# Mutating a nanobody against a Helicobacter HP0268 domain protein

The binder covers a patch of β-strands on the HP0268 domain-containing protein from Helicobacter, along with neighbouring loops and part of a helix. This surface mixes aromatic and aliphatic side chains with charged groups and backbone available for hydrogen bonding.

Target sequence: MENKEIKLAKESLKDSKSESISLAKMGEIVDKGGKNGAFFYLSKDNQEKDLKKLESFFKARKRNIMLRELRYNMDTKDYIYELHVL

Starting nanobody (VHH) sequence: EVQLVESGGGLVQPGGSLRLSCAASGFQFIVFYMSWVRQAPGKGLEWIGRIEGGGVAHYNPSLKSLVTISRDNSKNTLYLQMNSLRAEDTATYYCARDKRAAYGYPSEGPDGLGYWGQGTTVTVSS

Here is the predicted structure of the unmutated complex.
Amino acid sequence: MENKEIKLAKESLKDSKSESISLAKMGEIVDKGGKNGAFFYLSKDNQEKDLKKLESFFKARKRNIMLRELRYNMDTKDYIYELHVL
Amino acid sequence: EVQLVESGGGLVQPGGSLRLSCAASGFQFIVFYMSWVRQAPGKGLEWIGRIEGGGVAHYNPSLKSLVTISRDNSKNTLYLQMNSLRAEDTATYYCARDKRAAYGYPSEGPDGLGYWGQGTTVTVSS
């Protein structure tokens, strides 16, 4: 579980492939944020099963998560996830 | 190529209002924290605030009552609304992109900002 890779949202318009981050690394970033936690912007290409693993991972660490879609144009296929881990 | 172009500056009377815009291009705007920073003549940089990709803004406490930061991700545009302007608000106003992208906690001040616009000048004078 901790080695599971989560796809990040693309930073560049030219990239065809998202970079990834492990759950373990996400946990380290959240811990550095202390009570403020951290935000992550995730690719829509993450499978639901992997997002559920992410949720389970942070629940086991006594963190709450909020996950929502953010749209950046009128096309309903053009969105990313915003994850806030508290 | 990453570009940030500020606009909307000019001469305004004390007590007036002004909205600045920052047109962003060359990157996926929505994934970045964006900030406004200003520099008054002869002074150092003063961080105004930042806004997350989802639209939640955080402000310098000393300026919170004067400003509102917003963004329109469909237009790749960042905004700064300023109200009740005073002579001391005369400055060059910069739009800036946080060095970090996609994850983490936002920078707290100018040192964490990786790309800057050219600035737009606001003069508050009778």

All structures and binding effects here are model predictions and should not be taken as experimental results. Numbering is sequential along each chain and follows no antibody scheme.

In the starting complex, binder CDR1 meets the target loop around K10 and E11, and binder I30 rests on target L70, Y72 and I80. The CDR2 backbone hydrogen bonds to target Y41, R68 and E82. CDR3 pairs with the backbone of target F39 and Y41 and sets binder Y103 among target L8, I21, I29 and F40. Each mutant is built from and compared with the current lead, the best design so far.

## V31→Q, A101→H and A102→E

With V31→Q, A101→H and A102→E present, the binder's hold on the target is predicted to loosen. In the current lead, binder V31 and A101 touch target E11, V31 also touches target Y41, and binder A102 pairs with that tyrosine's backbone. The mutant has no reliable pose. Larger side chains may crowd this area, and a glutamate may repel target E11, but these effects cannot be separated. The starting design stays.

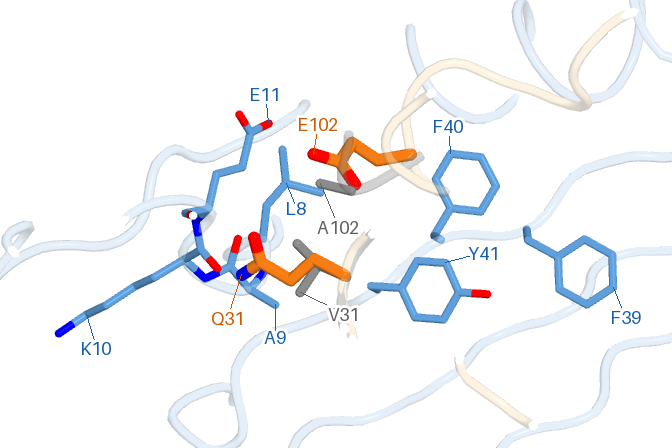
A102→E and V31→Q, overlaid on the earlier pose near target E11 and Y41, with old side chains gray, new ones orange and target residues blue. Only one of the repeated predictions is pictured each time, with dashes for its possible hydrogen bonds; the discussion ignores those that don't recur across predictions.

## F27→V

Mutant F27→V is predicted to be affinity-lowering. Binder F27, in CDR1, only grazes target E11 and L13, and the mutant cannot be placed with confidence. Such faint contacts do not explain the loss, though the ring may help shape the loop. F27 is retained.

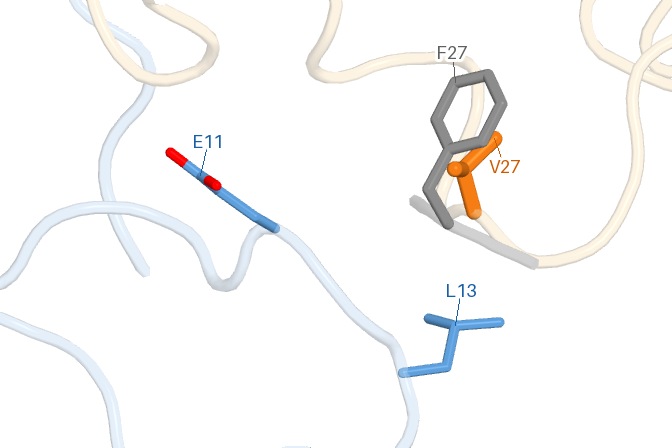
F27→V beside target E11 and L13.

## I30→V and V31→A

For the I30→V, V31→A mutant, predicted affinity rises relative to the current lead. Binder V30 still reaches target L70, Y72 and I80. Binder A31 only brushes target A9, K10, Y41 and I80, whereas valine pressed against target E11 and Y41. Binder Q28 also stops packing against target E11. Smaller side chains may let CDR1 settle more comfortably, although neither mutation is tested alone. Both are carried forward.

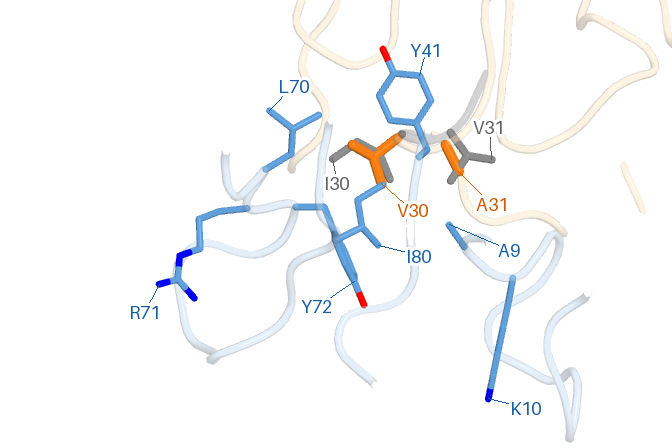
I30→V and V31→A with target Y41, L70, Y72 and I80.

## G53→N, Y103→F and G104→F

The binder bearing G53→N, Y103→F and G104→F is expected to stick far worse than the current lead. Binder G53 and G104 use their backbones to bond to target Y41 and F39, respectively, while binder Y103 lies against target I29 and F40. No dependable pose emerges for the mutant. Adding side chains where the backbone approaches so closely may be costly, but the blame cannot be assigned. None is kept.

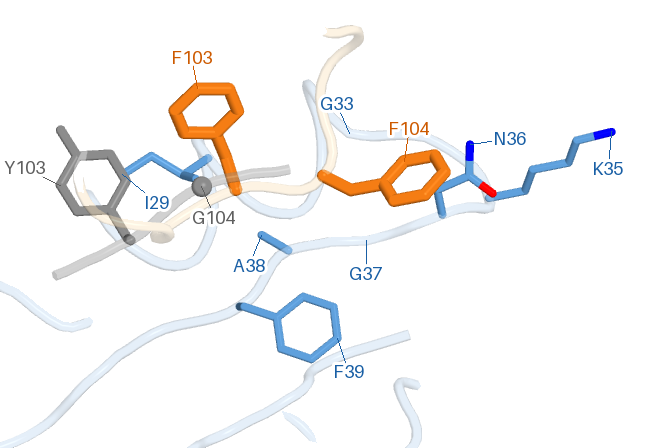
Y103→F and G104→F, overlaid on the earlier pose near target I29, A38 and F39.

## E52→Q, G53→L and P106→L

Under E52→Q, G53→L and P106→L, computed affinity goes down sharply. Binder E52 contacts target F39 near the like-charged target E82, binder G53 bonds to target Y41, and binder P106 touches target N36. The mutant's placement is uncertain. Any relief from removing the charge is apparently outweighed, perhaps by bulk at position 53 or loss of the proline's rigidity. The current lead stands.

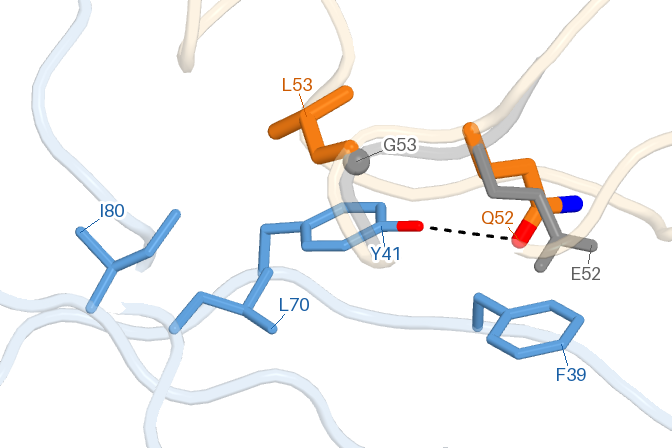
G53→L and E52→Q near target F39, Y41, L70 and I80.

## F32→H

Against the target, F32→H makes for a better predicted binder. In CDR1, phenylalanine pressed on target E11, while histidine only skims target E11 and Y41. Binder A31 now packs against target Y41, binder Y33 hydrogen bonds to target H84, and the binder G53 backbone reaches target E82, although binder E52 leaves target F39. A smaller, polar ring plausibly suits the acidic neighbour better. H32 joins the current lead.

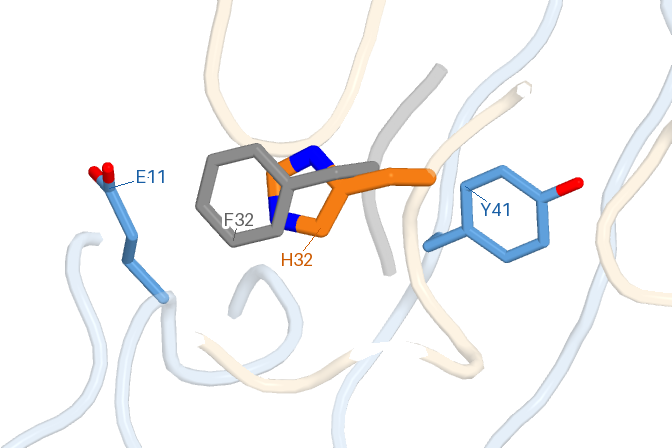
F32→H beside target E11 and Y41.

## Q28→T, A31→V and A101→Y

When Q28→T, A31→V and A101→Y are present, the modelled hold on the target loosens greatly. Binder Q28 bonds to the backbone of target K10 and E11 and leans on target L13. Binder A31 sits against target Y41, and binder A101 just reaches target E11. Without a trustworthy mutant pose, crowding around this target loop is only a possibility. All three are dropped.

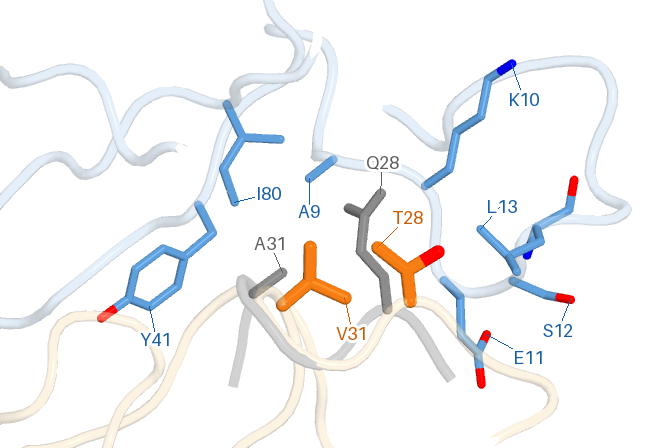
Q28→T and A31→V with target K10, E11, L13 and Y41.

## G53→Y and Y105→R

Mutant G53→Y, Y105→R is predicted to be strongly affinity-lowering. The binder G53 backbone bonds to target Y41 and E82, while binder Y105 covers target I29, K32, G33 and A38. The new contacts cannot be modelled reliably. A ring may not fit at position 53, and arginine may be unwelcome beside target K32. Neither mutation is kept.

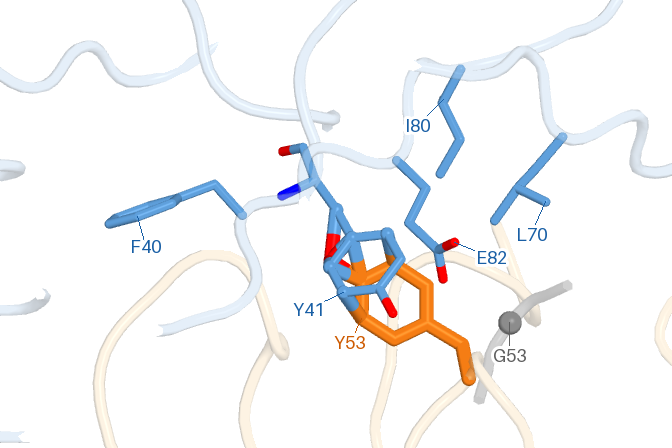
G53→Y among target Y41, L70, I80 and E82.

## Y103→L

For the Y103→L mutant, predicted affinity falls below that of the current lead. Leucine at this CDR3 position keeps contact with target L8 and F40 but misses target I29. Elsewhere, binder E52 regains target F39, while binder A31, Y33 and G53 lose their respective contacts with target Y41, H84 and E82. The longer aromatic side chain probably fills this hydrophobic site better. Y103 stays.

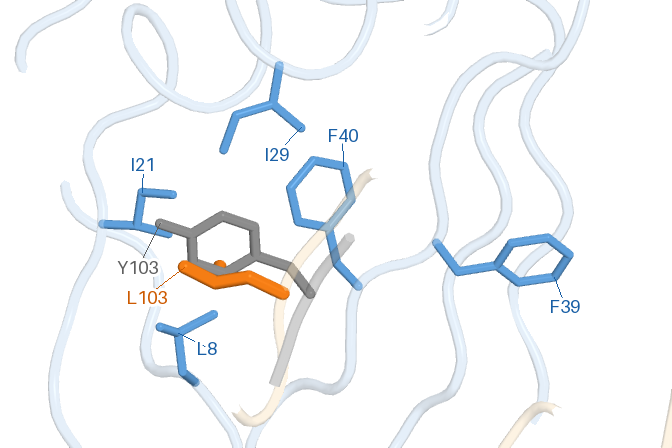
Y103→L among target L8, I21, I29 and F40.

## Y105→I

The binder bearing Y105→I is expected to stick better than the current lead. Isoleucine stays against target K32 and G33 but gives up target I29 and A38, and neighbouring binder P106 gains packing against target F39. A compact hydrophobic side chain may let CDR3 sit better between helix and strand, even though it touches less itself. I105 is carried forward.

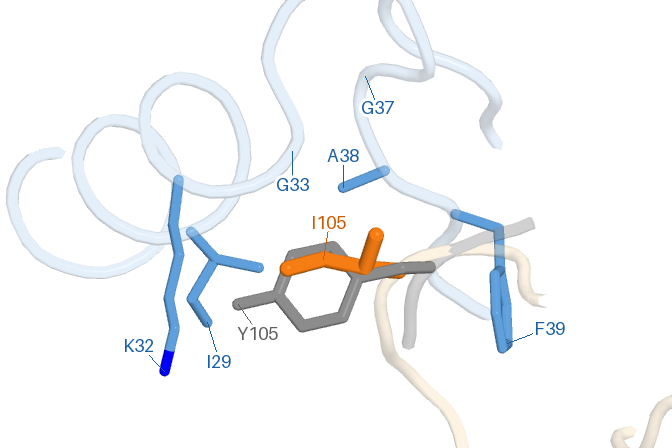
Y105→I near target I29, K32, G33 and A38.

## Q28→T, A31→V and G54→S

Under Q28→T, A31→V and G54→S, computed affinity goes down steeply. Binder T28 keeps the backbone pairing with target E11 but loses the bond to target K10 and the packing against target L13. Binder V31 touches target I80 as well as Y41. Binder S54 adds a side-chain bond to target E82 but loses target R68, and binder G53 lets go of target E82. The lost interactions seem to outweigh the new ones, and the current lead is unchanged.

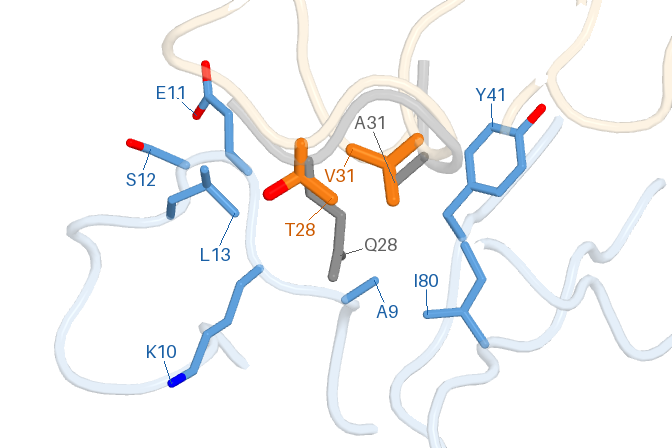
Q28→T and A31→V near target K10, E11, L13, Y41 and I80.

## A31→V, R97→N and G104→F

Together, A31→V, R97→N and G104→F make for a far worse predicted binder. Binder V31 still meets target Y41, and binder F104 keeps its backbone bond to target F39 while adding packing there. Binder N97, however, lacks arginine's salt bridge to target E11. Binder Q28 also loses its bond to target K10, and binder Y33 leaves target F39 and H84. New packing elsewhere does not compensate. The salt bridge is a plausible cause, though it is not isolated. None is adopted.

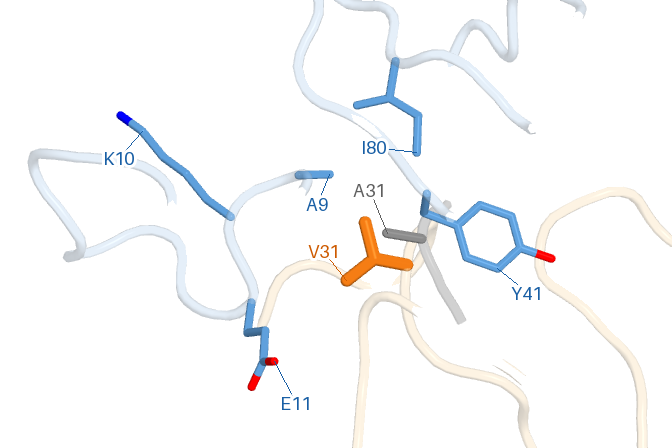
A31→V beside target E11, Y41 and I80.

## Y33→A

Provided Y33→A is present, the binder's hold is predicted to tighten. This CDR1 tyrosine lay against target F39 and Y41 and bonded to target H84, whereas alanine makes no lasting contact. CDR2 takes up the surface: binder E52 and V56 pack against target F39, and E52 bonds to target Y41, although binder G53 loses target E82. The ring may have been obstructing a better arrangement despite its own contacts. A33 enters the current lead.

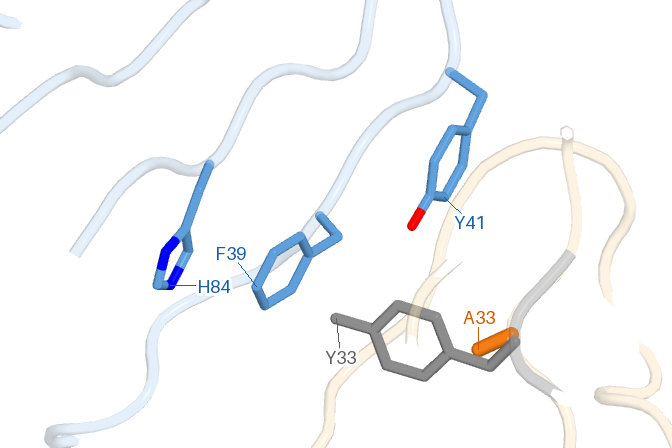
Y33→A with target F39, Y41 and H84.

## G55→L

Mutant G55→L is predicted to be roughly affinity-preserving. Binder G55, in CDR2, barely reaches target R68, and leucine finds no stable partner. The added bulk probably points away from the interface. The current lead keeps G55.

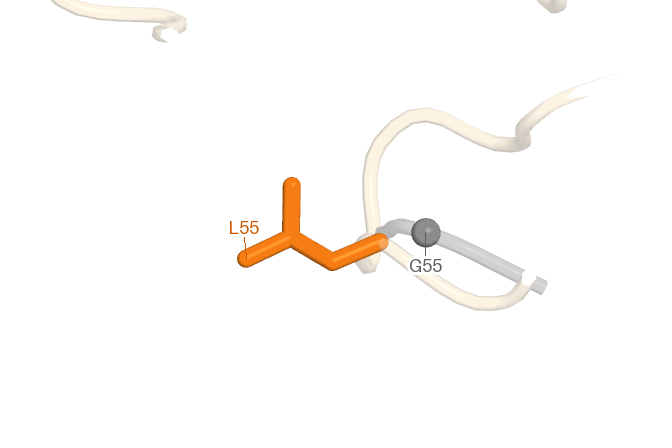
G55→L, with no target residue close enough to be drawn.

## G54→S

For the G54→S mutant, predicted affinity falls relative to the current lead. The glycine backbone bonds to target R68 and E82. Serine bonds to target E82 through both backbone and side chain, and binder G53 regains that partner, but the link to target R68 disappears, as in the earlier serine mutant. Glycine may permit a CDR2 geometry that serves both charged residues, and it is retained.

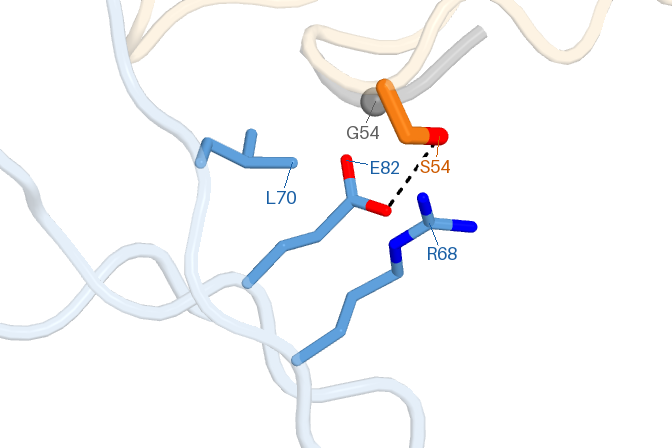
G54→S beside target R68, L70 and E82.

## F27→P

The binder bearing F27→P is expected to stick worse than the current lead. Proline packs against target E11, which phenylalanine only grazed, and binder Q28 shifts its packing from target L13 to Y72. Since valine also fares worse here, the ring may support the shape of CDR1. F27 stays.

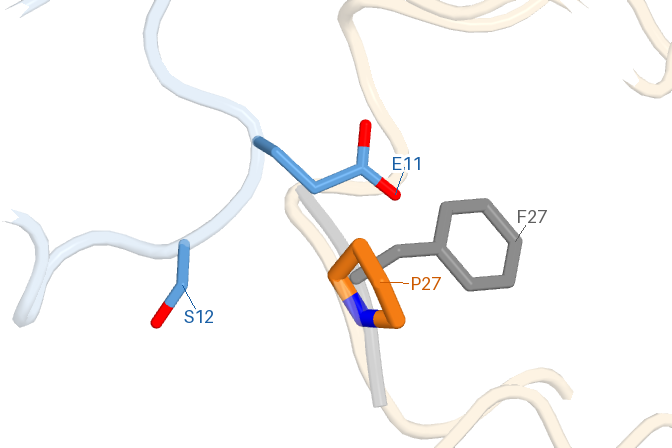
F27→P near target E11 and S12.

## G26→N, V56→T and H58→Y

Under G26→N, V56→T and H58→Y, computed affinity goes up. Binder position 26, in CDR1, has no persistent target contact before or after. In CDR2, T56 preserves valine's packing against target F39, while Y58 keeps that same partner and extends to target N36. The larger ring's reach is a reasonable explanation, but no mutant separates the three. All are carried forward.

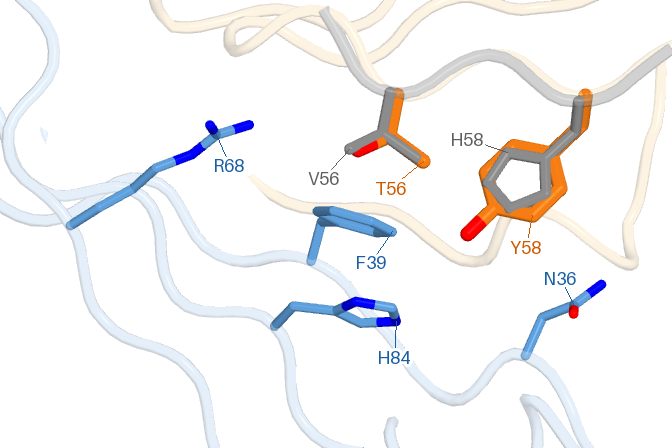
H58→Y and V56→T with target N36, F39, R68 and H84.

## S107→R

Against the target, S107→R makes for a binder of essentially unchanged predicted affinity. This CDR3 serine bonds to the backbone of target G33, while arginine has no settled contact. Binder H32 gains a hydrogen bond to target E11, which may offset the loss. The current lead keeps S107.

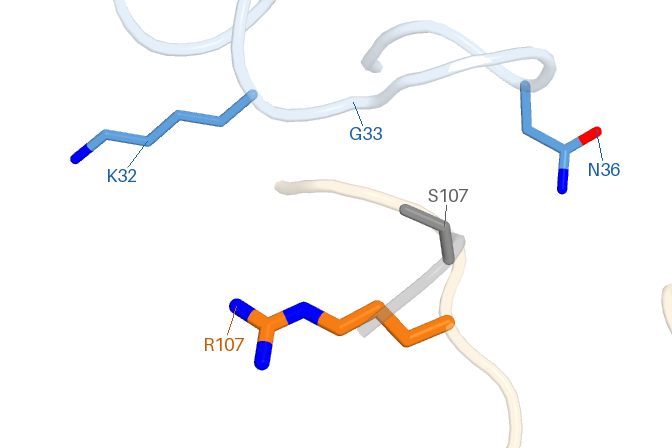
S107→R near target K32, G33 and N36.

## Q28→N

With Q28→N present, the modelled hold on the target stays about level. Asparagine preserves the bonds to the backbone of target K10 and E11 and the packing against target L13, and it also touches target S12. Either amide seems able to supply the side-chain bond that threonine lacked. Q28 remains.

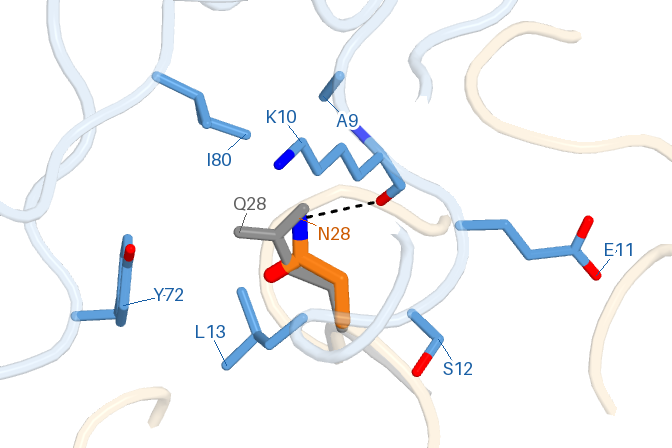
Q28→N along target K10, E11, S12 and L13.

## The combined mutations

The best design overall carries G26→N, I30→V, V31→A, F32→H, Y33→A, V56→T, H58→Y and Y105→I. It is predicted to bind far better than the start, and its interface is modelled with confidence.

Final sequence: EVQLVESGGGLVQPGGSLRLSCAASNFQFVAHAMSWVRQAPGKGLEWIGRIEGGGTAYYNPSLKSLVTISRDNSKNTLYLQMNSLRAEDTATYYCARDKRAAYGIPSEGPDGLGYWGQGTTVTVSS

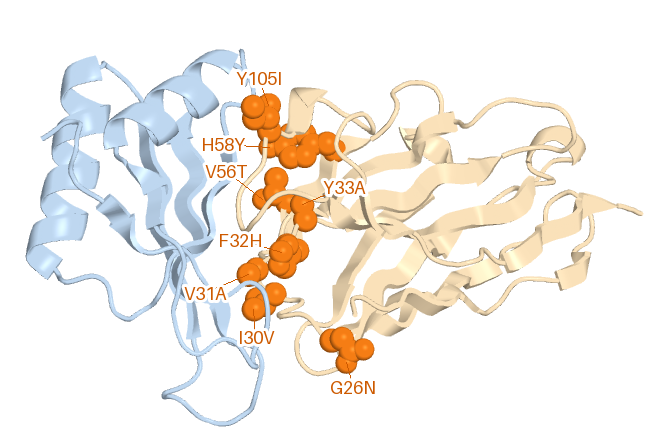
The whole final complex, with the target pale blue, the binder pale orange and side chains that differ from the start as orange spheres.

## What this target wants from a binder

The predictions favor a close backbone approach to the target strands. Binder A102 and G104 pair with target Y41 and F39, while binder G53 and G54 bond to target Y41, R68 and E82. Small residues appear to suit these positions, although only G54 is tested alone.

Around this core, they favor an aromatic residue at binder position 103 for the site formed by target L8, I21, I29 and F40, and a compact hydrophobic one at binder position 105 against the helix. Binder E52, T56, Y58 and P106 surround target F39, and binder R97 supplies a positive partner for target E11.

In CDR1, the favored pattern is phenylalanine at 27, an amide at 28, the small valine and alanine pair at 30 and 31, histidine at 32 and alanine at 33.

The predictions argue against serine at binder position 54, leucine at 103, and valine or proline at 27. Combinations that replace binder G53, G104 or R97, or restore valine at 31, also fare badly, though the individual costs are unknown. Extra contact alone is a poor guide here, since several predicted gains come from trimming a side chain, apparently letting its neighbours fit better.